Biochemist: The target is a VRR-NUC domain-containing protein from Phascolarctobacterium faecium: MERTEKDVERYLCKRVKELGGKAYKFVSPGNAGVPDRVIIIPVQTDLGIGLTYFAEVKKPGELPRPLQKVVMRQMAHKGANVFTVATYEDVDDACEDMKKDRRDIEVAVRYAEKRGVL

The starting nanobody, numbered sequentially along its chain: QVQLQESGGGLVQAGGSLRLSCAASERLDDFSAVGWFRQAPGREREFLAQIRILKNRTYYAESVKDRTTISRDNAKNTVYLEMNNLNADDTGIYFCAAKDFPIFRSRNRYDYWGQGTQVTVSS

Predicted complex (target, then binder):
């Protein structure tokens, strides 16, 4: 039985929830090509900082359309965290990267607090 | 058409170092990541290192992380691999590869591959 885009989407939402985050449907009317999910991952610091990601979900074997690639590249160049997932492995890899990003921010904030910069 | 060209291969003495270059036909910022792989005769292609271009983040295979450095020079559209303390097991063809946007989709694959450059380690 072939996995669908909806199967990948459900798995993404499940794994994000396991990280303590939430994946929301994202719609930007009038802006074709934006990713269809926004993900919020909490970061455990006193600064009230969270990590935000934009995710495009595809079924296995599909690639983002040319316009989607252009828009996501532009978003990334402006500092947004963007990615695409098409398999459960993609989702697992994305979640490991999000965990690493969170750890890196927590370490950086703790270091800055210790030095009295924050 | 994206092209990646490796250079810097050849014969190296055991205990020596290699320094490989991967020149891209497009700006490095057009890729989400660039990585290095190698393939020894009769073995599967092995991941060595990756650099995420926009975040300037590096990742290394555990087996080589102590003696390997990946870096980049955006002005030259080039990514480098340095590896020290070579031995005979390091002999093989070294490949540069790049991931298109978006990030993560191609974690288990790369979209563009170079032709490879031969590195031979002699005792």
């Amino acid at each position: 039985m072939e996995r669908t885009e909806k199967d990948v989407e459900r798995y993404l939402c499940k794994r994000v929830k396991e990280l303590g985050g939430k994946a929301y449907k994202f719609v930007s009317p009038g802006n074709a090509g934006v990713p269809d999910r926004v993900i919020i991952i909490p970061v455990q610091t006193d600064l009230g900082i969270g990590l935000t990601y934009f995710a495009e979900v595809k079924k296995p074997g599909e690639l983002p359309r040319p316009l989607q690639k252009v828009v996501m590249r532009q978003m990334a160049h402006k500092g947004a965290n963007v990615f695409t997932v098409a398999t459960y492995e993609d989702v697992d890899d994305a979640c490991e990267d999000m965990k690493k990003d969170r750890r890196d921010i927590e370490v950086a904030v703790r270091y800055a607090e210790k030095r009295g910069v924050l | 058409q994206v092209q990646l060209q490796e250079s810097g291969g050849g014969l190296v003495q055991a205990g020596g170092s290699l320094r490989l270059s991967c020149a891209a036909s497009e700006r490095l910022d057009d890729f989400s990541a660039v990585g290095w792989f190698r393939q020894a005769p009769g073995r599967e292609r092995e991941f060595l290192a990756q650099i995420r271009i926009l975040k300037n983040r590096t990742y290394y295979a555990e087996s080589v992380k102590d003696r390997t450095t990946i870096s980049r020079d955006n002005a030259k559209n080039t990514v480098y691999l340095e590896m020290n303390n070579l031995n005979a097991d390091d002999t093989g063809i070294y490949f540069c590869a790049a991931k298109d946007f978006p990030i993560f989709r191609s974690r288990n694959r790369y979209d563009y591959w170079g032709q490879g450059t031969q590195v031979t380690v002699s005792s």

Structural biologist: All structures and binding changes here come from a model's predictions for each variant, not from measurements.

Biochemist: In the binder, Y59 of CDR2 rests against target K100, and F104 of CDR3 against target F83 and A94. Is Y59D+F104I predicted to bind more tightly or more loosely than the start?

Structural biologist: Much more tightly, so it becomes the reference. D59 only grazes target K100. I104 keeps the old contacts, adds target D93 and makes a backbone hydrogen bond with target T84. Isoleucine may fit between strand and helix better than a ring, though neither substitution is isolated.

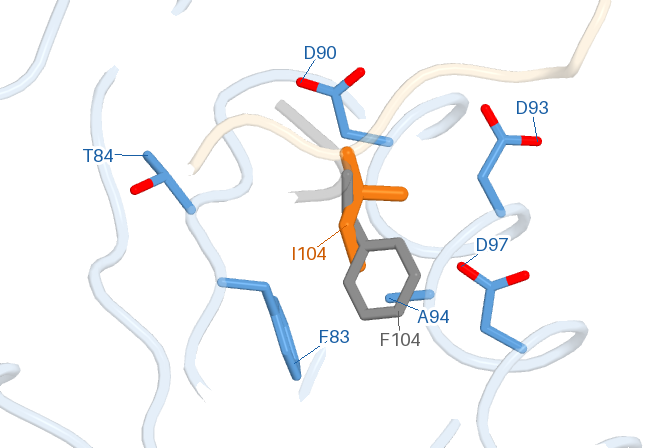
F104I beside target F83, T84, D93 and A94, with the old side chain gray, the new one orange and target residues blue. These views use one predicted model apiece and draw its polar contacts as dashes; the description keeps to bonds found in a majority of the models.

Biochemist: In CDR1, D29 leans on target H77 and D30 forms a salt bridge with target R73. What happens with D29S+D30S?

Structural biologist: Predicted binding gets much weaker. S29 hardly reaches target H77, and S30 trades the salt bridge for a backbone hydrogen bond. Removing both acids probably leaves CDR1 poorly matched to this basic helix.

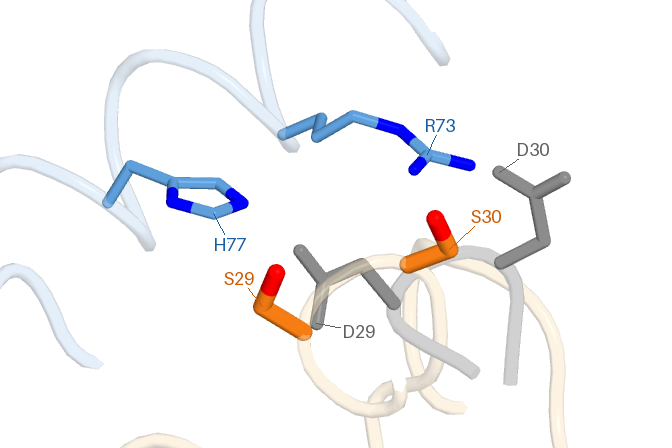
D29S+D30S with target R73 and H77.

Biochemist: D29 still touches target H77, while CDR3's R109 pairs with target E89 and D90. How does D29S+R109E compare with the reference?

Structural biologist: Its predicted affinity falls short. Neither new residue holds a steady contact. Glutamate likely suits that acidic patch poorly, although the lost D29 contact may also matter.

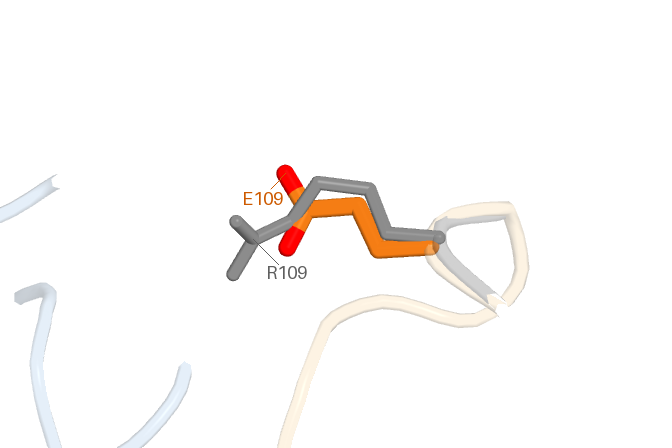
R109E, with the earlier binder laid onto the new pose and no target residue near enough to draw.

Biochemist: Binder D29 contacts target H77, and L54 brushes target A76 and H77. Binder R57 pairs with target D101 and D104, and binder D100 with target K69. Rate D29F+L54I+R57G+D100F for affinity.

Structural biologist: Strongly negative, by prediction. The model cannot place this variant with confidence, so there are no new contacts to read. Losing salt bridges from both CDR2 and CDR3 might contribute.

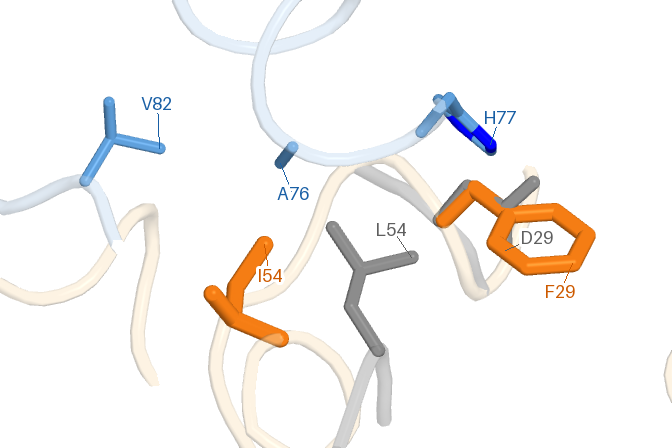
D29F and L54I, laid onto the earlier pose, with target A76, H77 and V82.

Biochemist: D29G+D100M+F101E+I104G alters those same contacts with target H77 and K69. It also replaces binder F101, lying on target M72, R73 and A76, and binder I104, on target F83, D93 and A94. Tighter or looser?

Structural biologist: Far looser in the model, with no reliable pose. Swapping two buried-looking hydrophobic side chains for a charge and a glycine plausibly strips away central packing, but the blame cannot be divided.

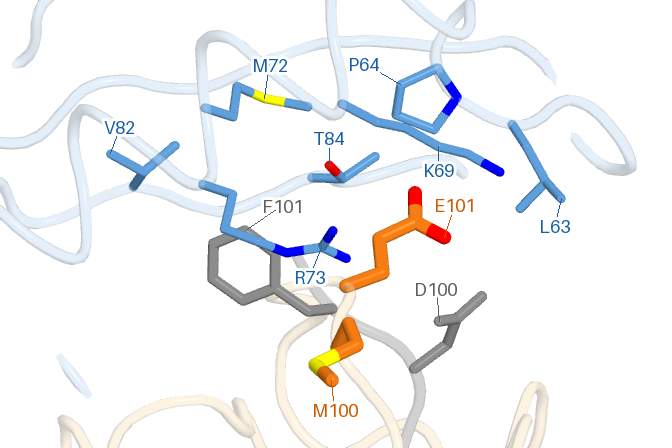
F101E and D100M with target K69, M72, R73 and V82.

Biochemist: CDR3's I103 sits against target P64, and R109 pairs with target E89 and D90. What does I103G+R109E do?

Structural biologist: Predicted binding drops sharply. G103 only skims target T84, E109 finds no stable partner, and binder P102 loses its backbone hydrogen bond to target T84. Glycine may loosen the loop while glutamate forfeits the charge pairing.

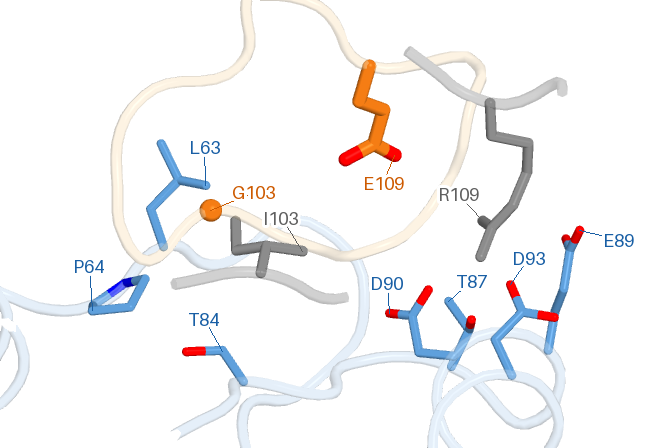
I103G+R109E with target P64, T84, E89 and D90.

Biochemist: Binder P102 touches target M72 as well as bonding to T84, and binder I103 touches target P64. How does P102K+I103R compare?

Structural biologist: It falls far short in the prediction, and its placement is uncertain. Two long, positive side chains probably suit this largely nonpolar spot badly, and losing proline may make the loop floppier.

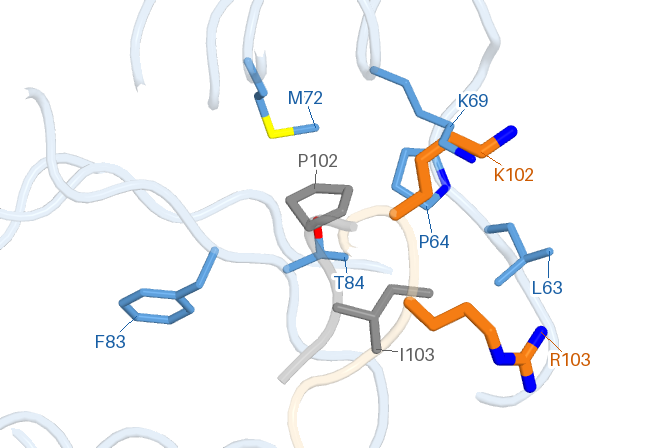
P102K+I103R, laid onto the earlier pose, with target P64, K69, M72 and T84.

Biochemist: Binder D30 pairs with target R73, and D59 grazes target K100. Binder K99 has no steady partner, and S106 makes a backbone hydrogen bond to target D93. How do you rate D30S+D59Y+K99I+S106L?

Structural biologist: Positive for predicted affinity, making this the new reference. L106 keeps the backbone bond and packs along target D93 and E96. Y59 hydrogen-bonds to target D97 and rests on K100. S30 gives up the salt bridge, and I99 has no lasting contact. Better coverage of the acidic helix may explain the gain, though no substitution is tested alone.

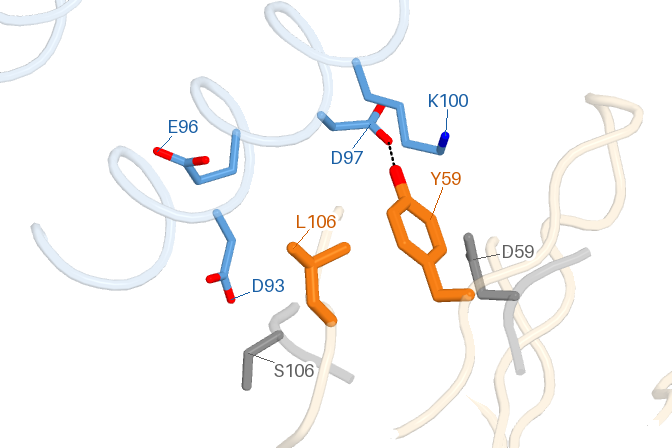
S106L and D59Y with target D93, E96, D97 and K100.

Biochemist: Binder I104 now contacts target F83, A94 and D97, and L106 covers target D93 and E96. Does I104M+L106N bind more tightly or more loosely?

Structural biologist: Much more loosely, the model predicts. M104 keeps the same neighbors and even regains the backbone bond to target T84, while N106 loses target E96. The contacts explain little of so large a drop, but branched, nonpolar side chains may simply fit better.

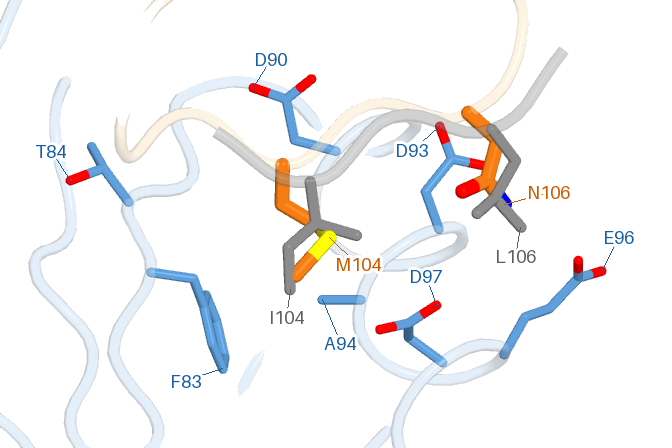
I104M+L106N with target F83, D93, A94, E96 and D97.

Biochemist: Binder D29 hydrogen-bonds to target H77 and, through the backbone, to R73, which binder S30 hardly touches. What happens with D29F+S30D?

Structural biologist: Predicted binding is roughly unchanged, so the reference stays. F29 keeps the backbone bond but loses target H77, while D30 restores the salt bridge to target R73. One acid at either position may be enough.

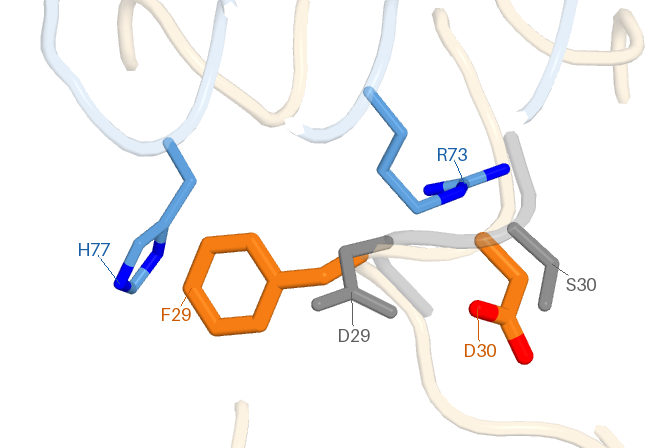
D29F+S30D with target R73 and H77.

Biochemist: Binder P102 lies against target P64 and M72, and I104 against target F83, A94 and D97. How does P102A+I104F compare?

Structural biologist: Its computed affinity is below the reference's. A102 keeps target M72 and the backbone bond to T84 but loses P64. F104 retains isoleucine's neighbors and adds target D93. More contacts need not mean a better fit, and proline's stiffness may also be missed.

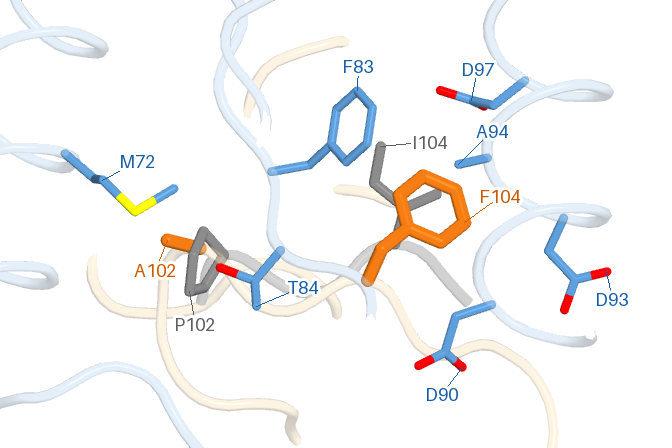
P102A+I104F with target M72, F83, T84 and A94.

Biochemist: Binder R57 forms salt bridges with target D97, D101 and D104, and binder I104 sits by target F83 and A94. Rate R57L+I104M.

Structural biologist: Strongly negative in the prediction. L57 touches only target K100, while M104 keeps the old contacts. The lost bridges are conspicuous, but methionine appears in both this large drop and an earlier one, so its shape could be the problem.

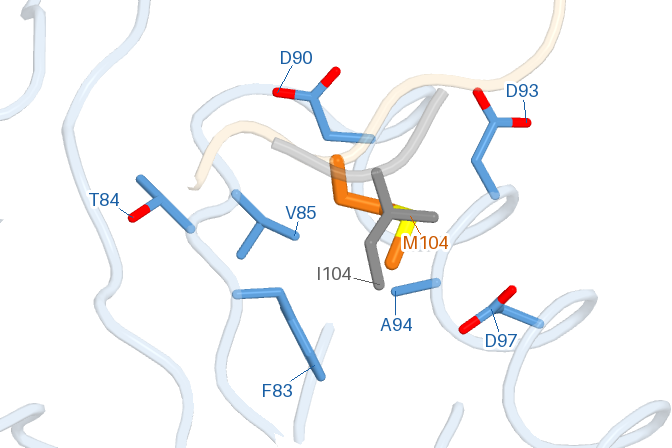
I104M with target F83, T84, A94 and D97.

Biochemist: Binder S30 brushes target R73, and R52 in CDR2 pairs with target D97. Binder R57 has its salt bridges, and I104 its place by target F83. Is S30I+R52K+R57F+I104F tighter or looser?

Structural biologist: Looser, as modelled. I30, K52 and F104 largely reproduce the old contacts, while F57 just rests on target D101. A ring may suit either position 57 or 104 poorly, and this variant cannot separate them.

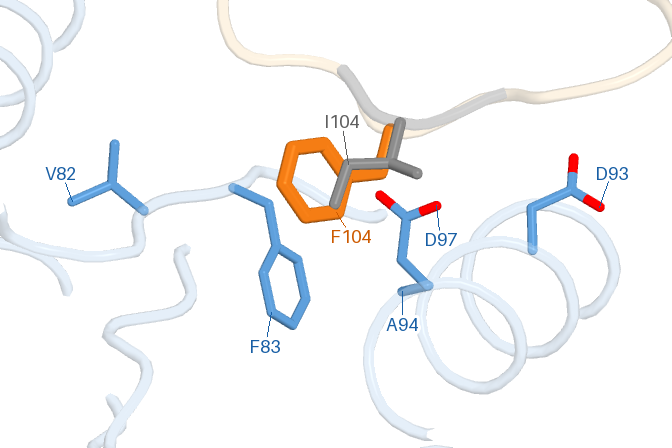
I104F with target F83, A94 and D97.

Biochemist: Binder K55 pairs with target D97 and D101, and binder F101 lies on target M72, R73, A76 and V82. Binder I103 skims target T84, and R109 pairs with target E89, D90 and D93. What happens with K55H+F101Y+I103F+R109P?

Structural biologist: Predicted binding gets far weaker, and no trustworthy pose emerges. Losing two positive charges that face acids is a plausible cause, as is crowding by the larger CDR3 side chains.

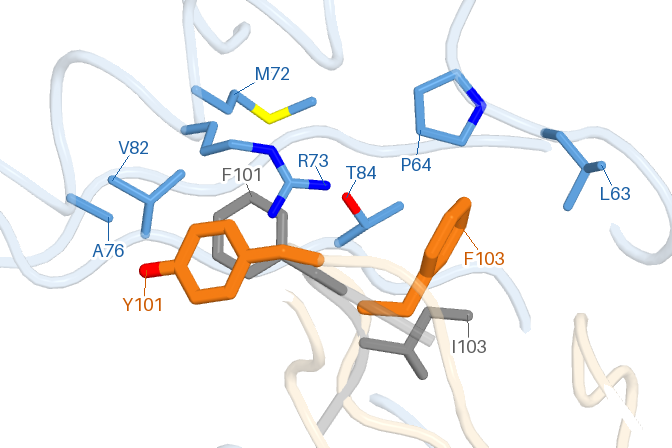
F101Y and I103F with target P64, M72, R73, A76 and V82.

Biochemist: Binder R57 still pairs with target D97, D101 and D104, while Y110 in CDR3 has no regular contact. How does R57S+Y110F compare?

Structural biologist: It outperforms the reference in the prediction and replaces it. S57 only grazes the target, F110 has no steady contact, and binder K55 trades its bridge to target D97 for a hydrogen bond to N81. The contacts don't explain the gain, but R57's salt bridges appear dispensable here.

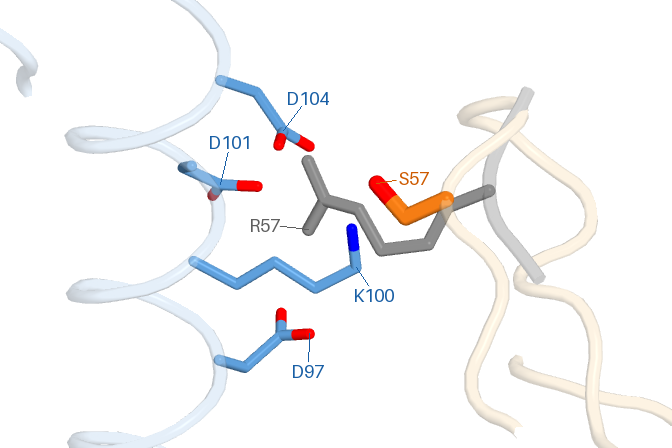
R57S with target D97, K100, D101 and D104.

Biochemist: Binder R52 pairs with target D97 and D101, and L106 covers target D93 and E96. Binder R107 pairs with target E96, and R109 with target E89, D90 and D93. Rate R52K+L106F+R107V+R109K.

Structural biologist: Strongly negative for predicted affinity. K52 keeps only target D97, F106 loses target E96, V107 has no stable contact, and K109 touches target E89 without a salt bridge. Arginine's broad charged group probably spans neighboring acids better than lysine does.

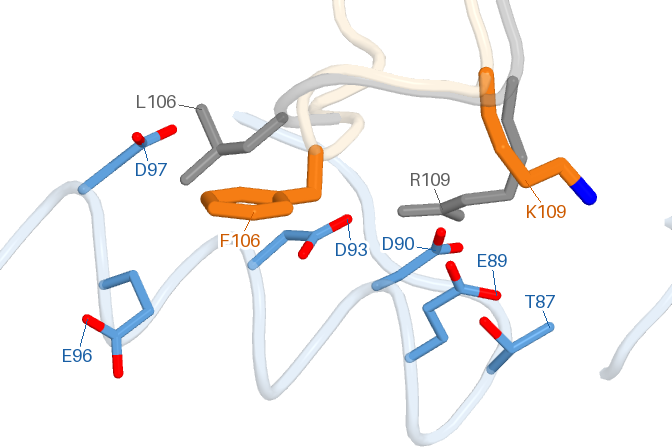
R109K and L106F with target E89, D90, D93 and E96.

Biochemist: Which design comes out best overall?

Structural biologist: The one carrying D30S+R57S+K99I+F104I+S106L+Y110F, predicted to bind far better than the start, with a confidently modelled interface: QVQLQESGGGLVQAGGSLRLSCAASERLDSFSAVGWFRQAPGREREFLAQIRILKNSTYYAESVKDRTTISRDNAKNTVYLEMNNLNADDTGIYFCAAIDFPIIRLRNRFDYWGQGTQVTVSS

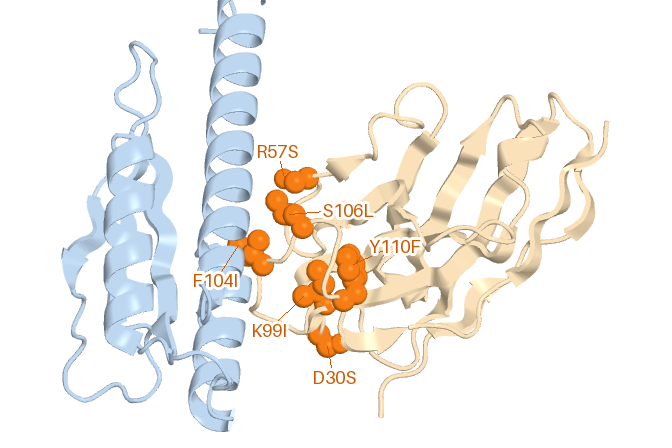
The final complex, with the target pale blue, the binder pale orange and side chains that differ from the start as orange spheres.

Biochemist: So what does this target want from a binder?

Structural biologist: The predictions favor a nonpolar CDR3 center flanked by matching charges. Binder F101 and P102 cover target M72 and its neighbors, I104 fits by target F83 and A94, and L106 lies along target D93 and E96.

The target's acidic stretch from E89 to D101 favors positive partners: binder R52, K55, R105, R107 and R109, with Y59 adding a hydrogen bond. Position 57 can be a small serine. The basic helix favors acids, with binder D100 facing target K69 and an aspartate at binder position 29 or 30 near target R73.

Because substitutions always come in groups, individual preferences remain inferences. Still, the predictions argue against charges or glycine at binder positions 101 to 104, methionine or phenylalanine at 104, replacing R109, and removing both CDR1 aspartates.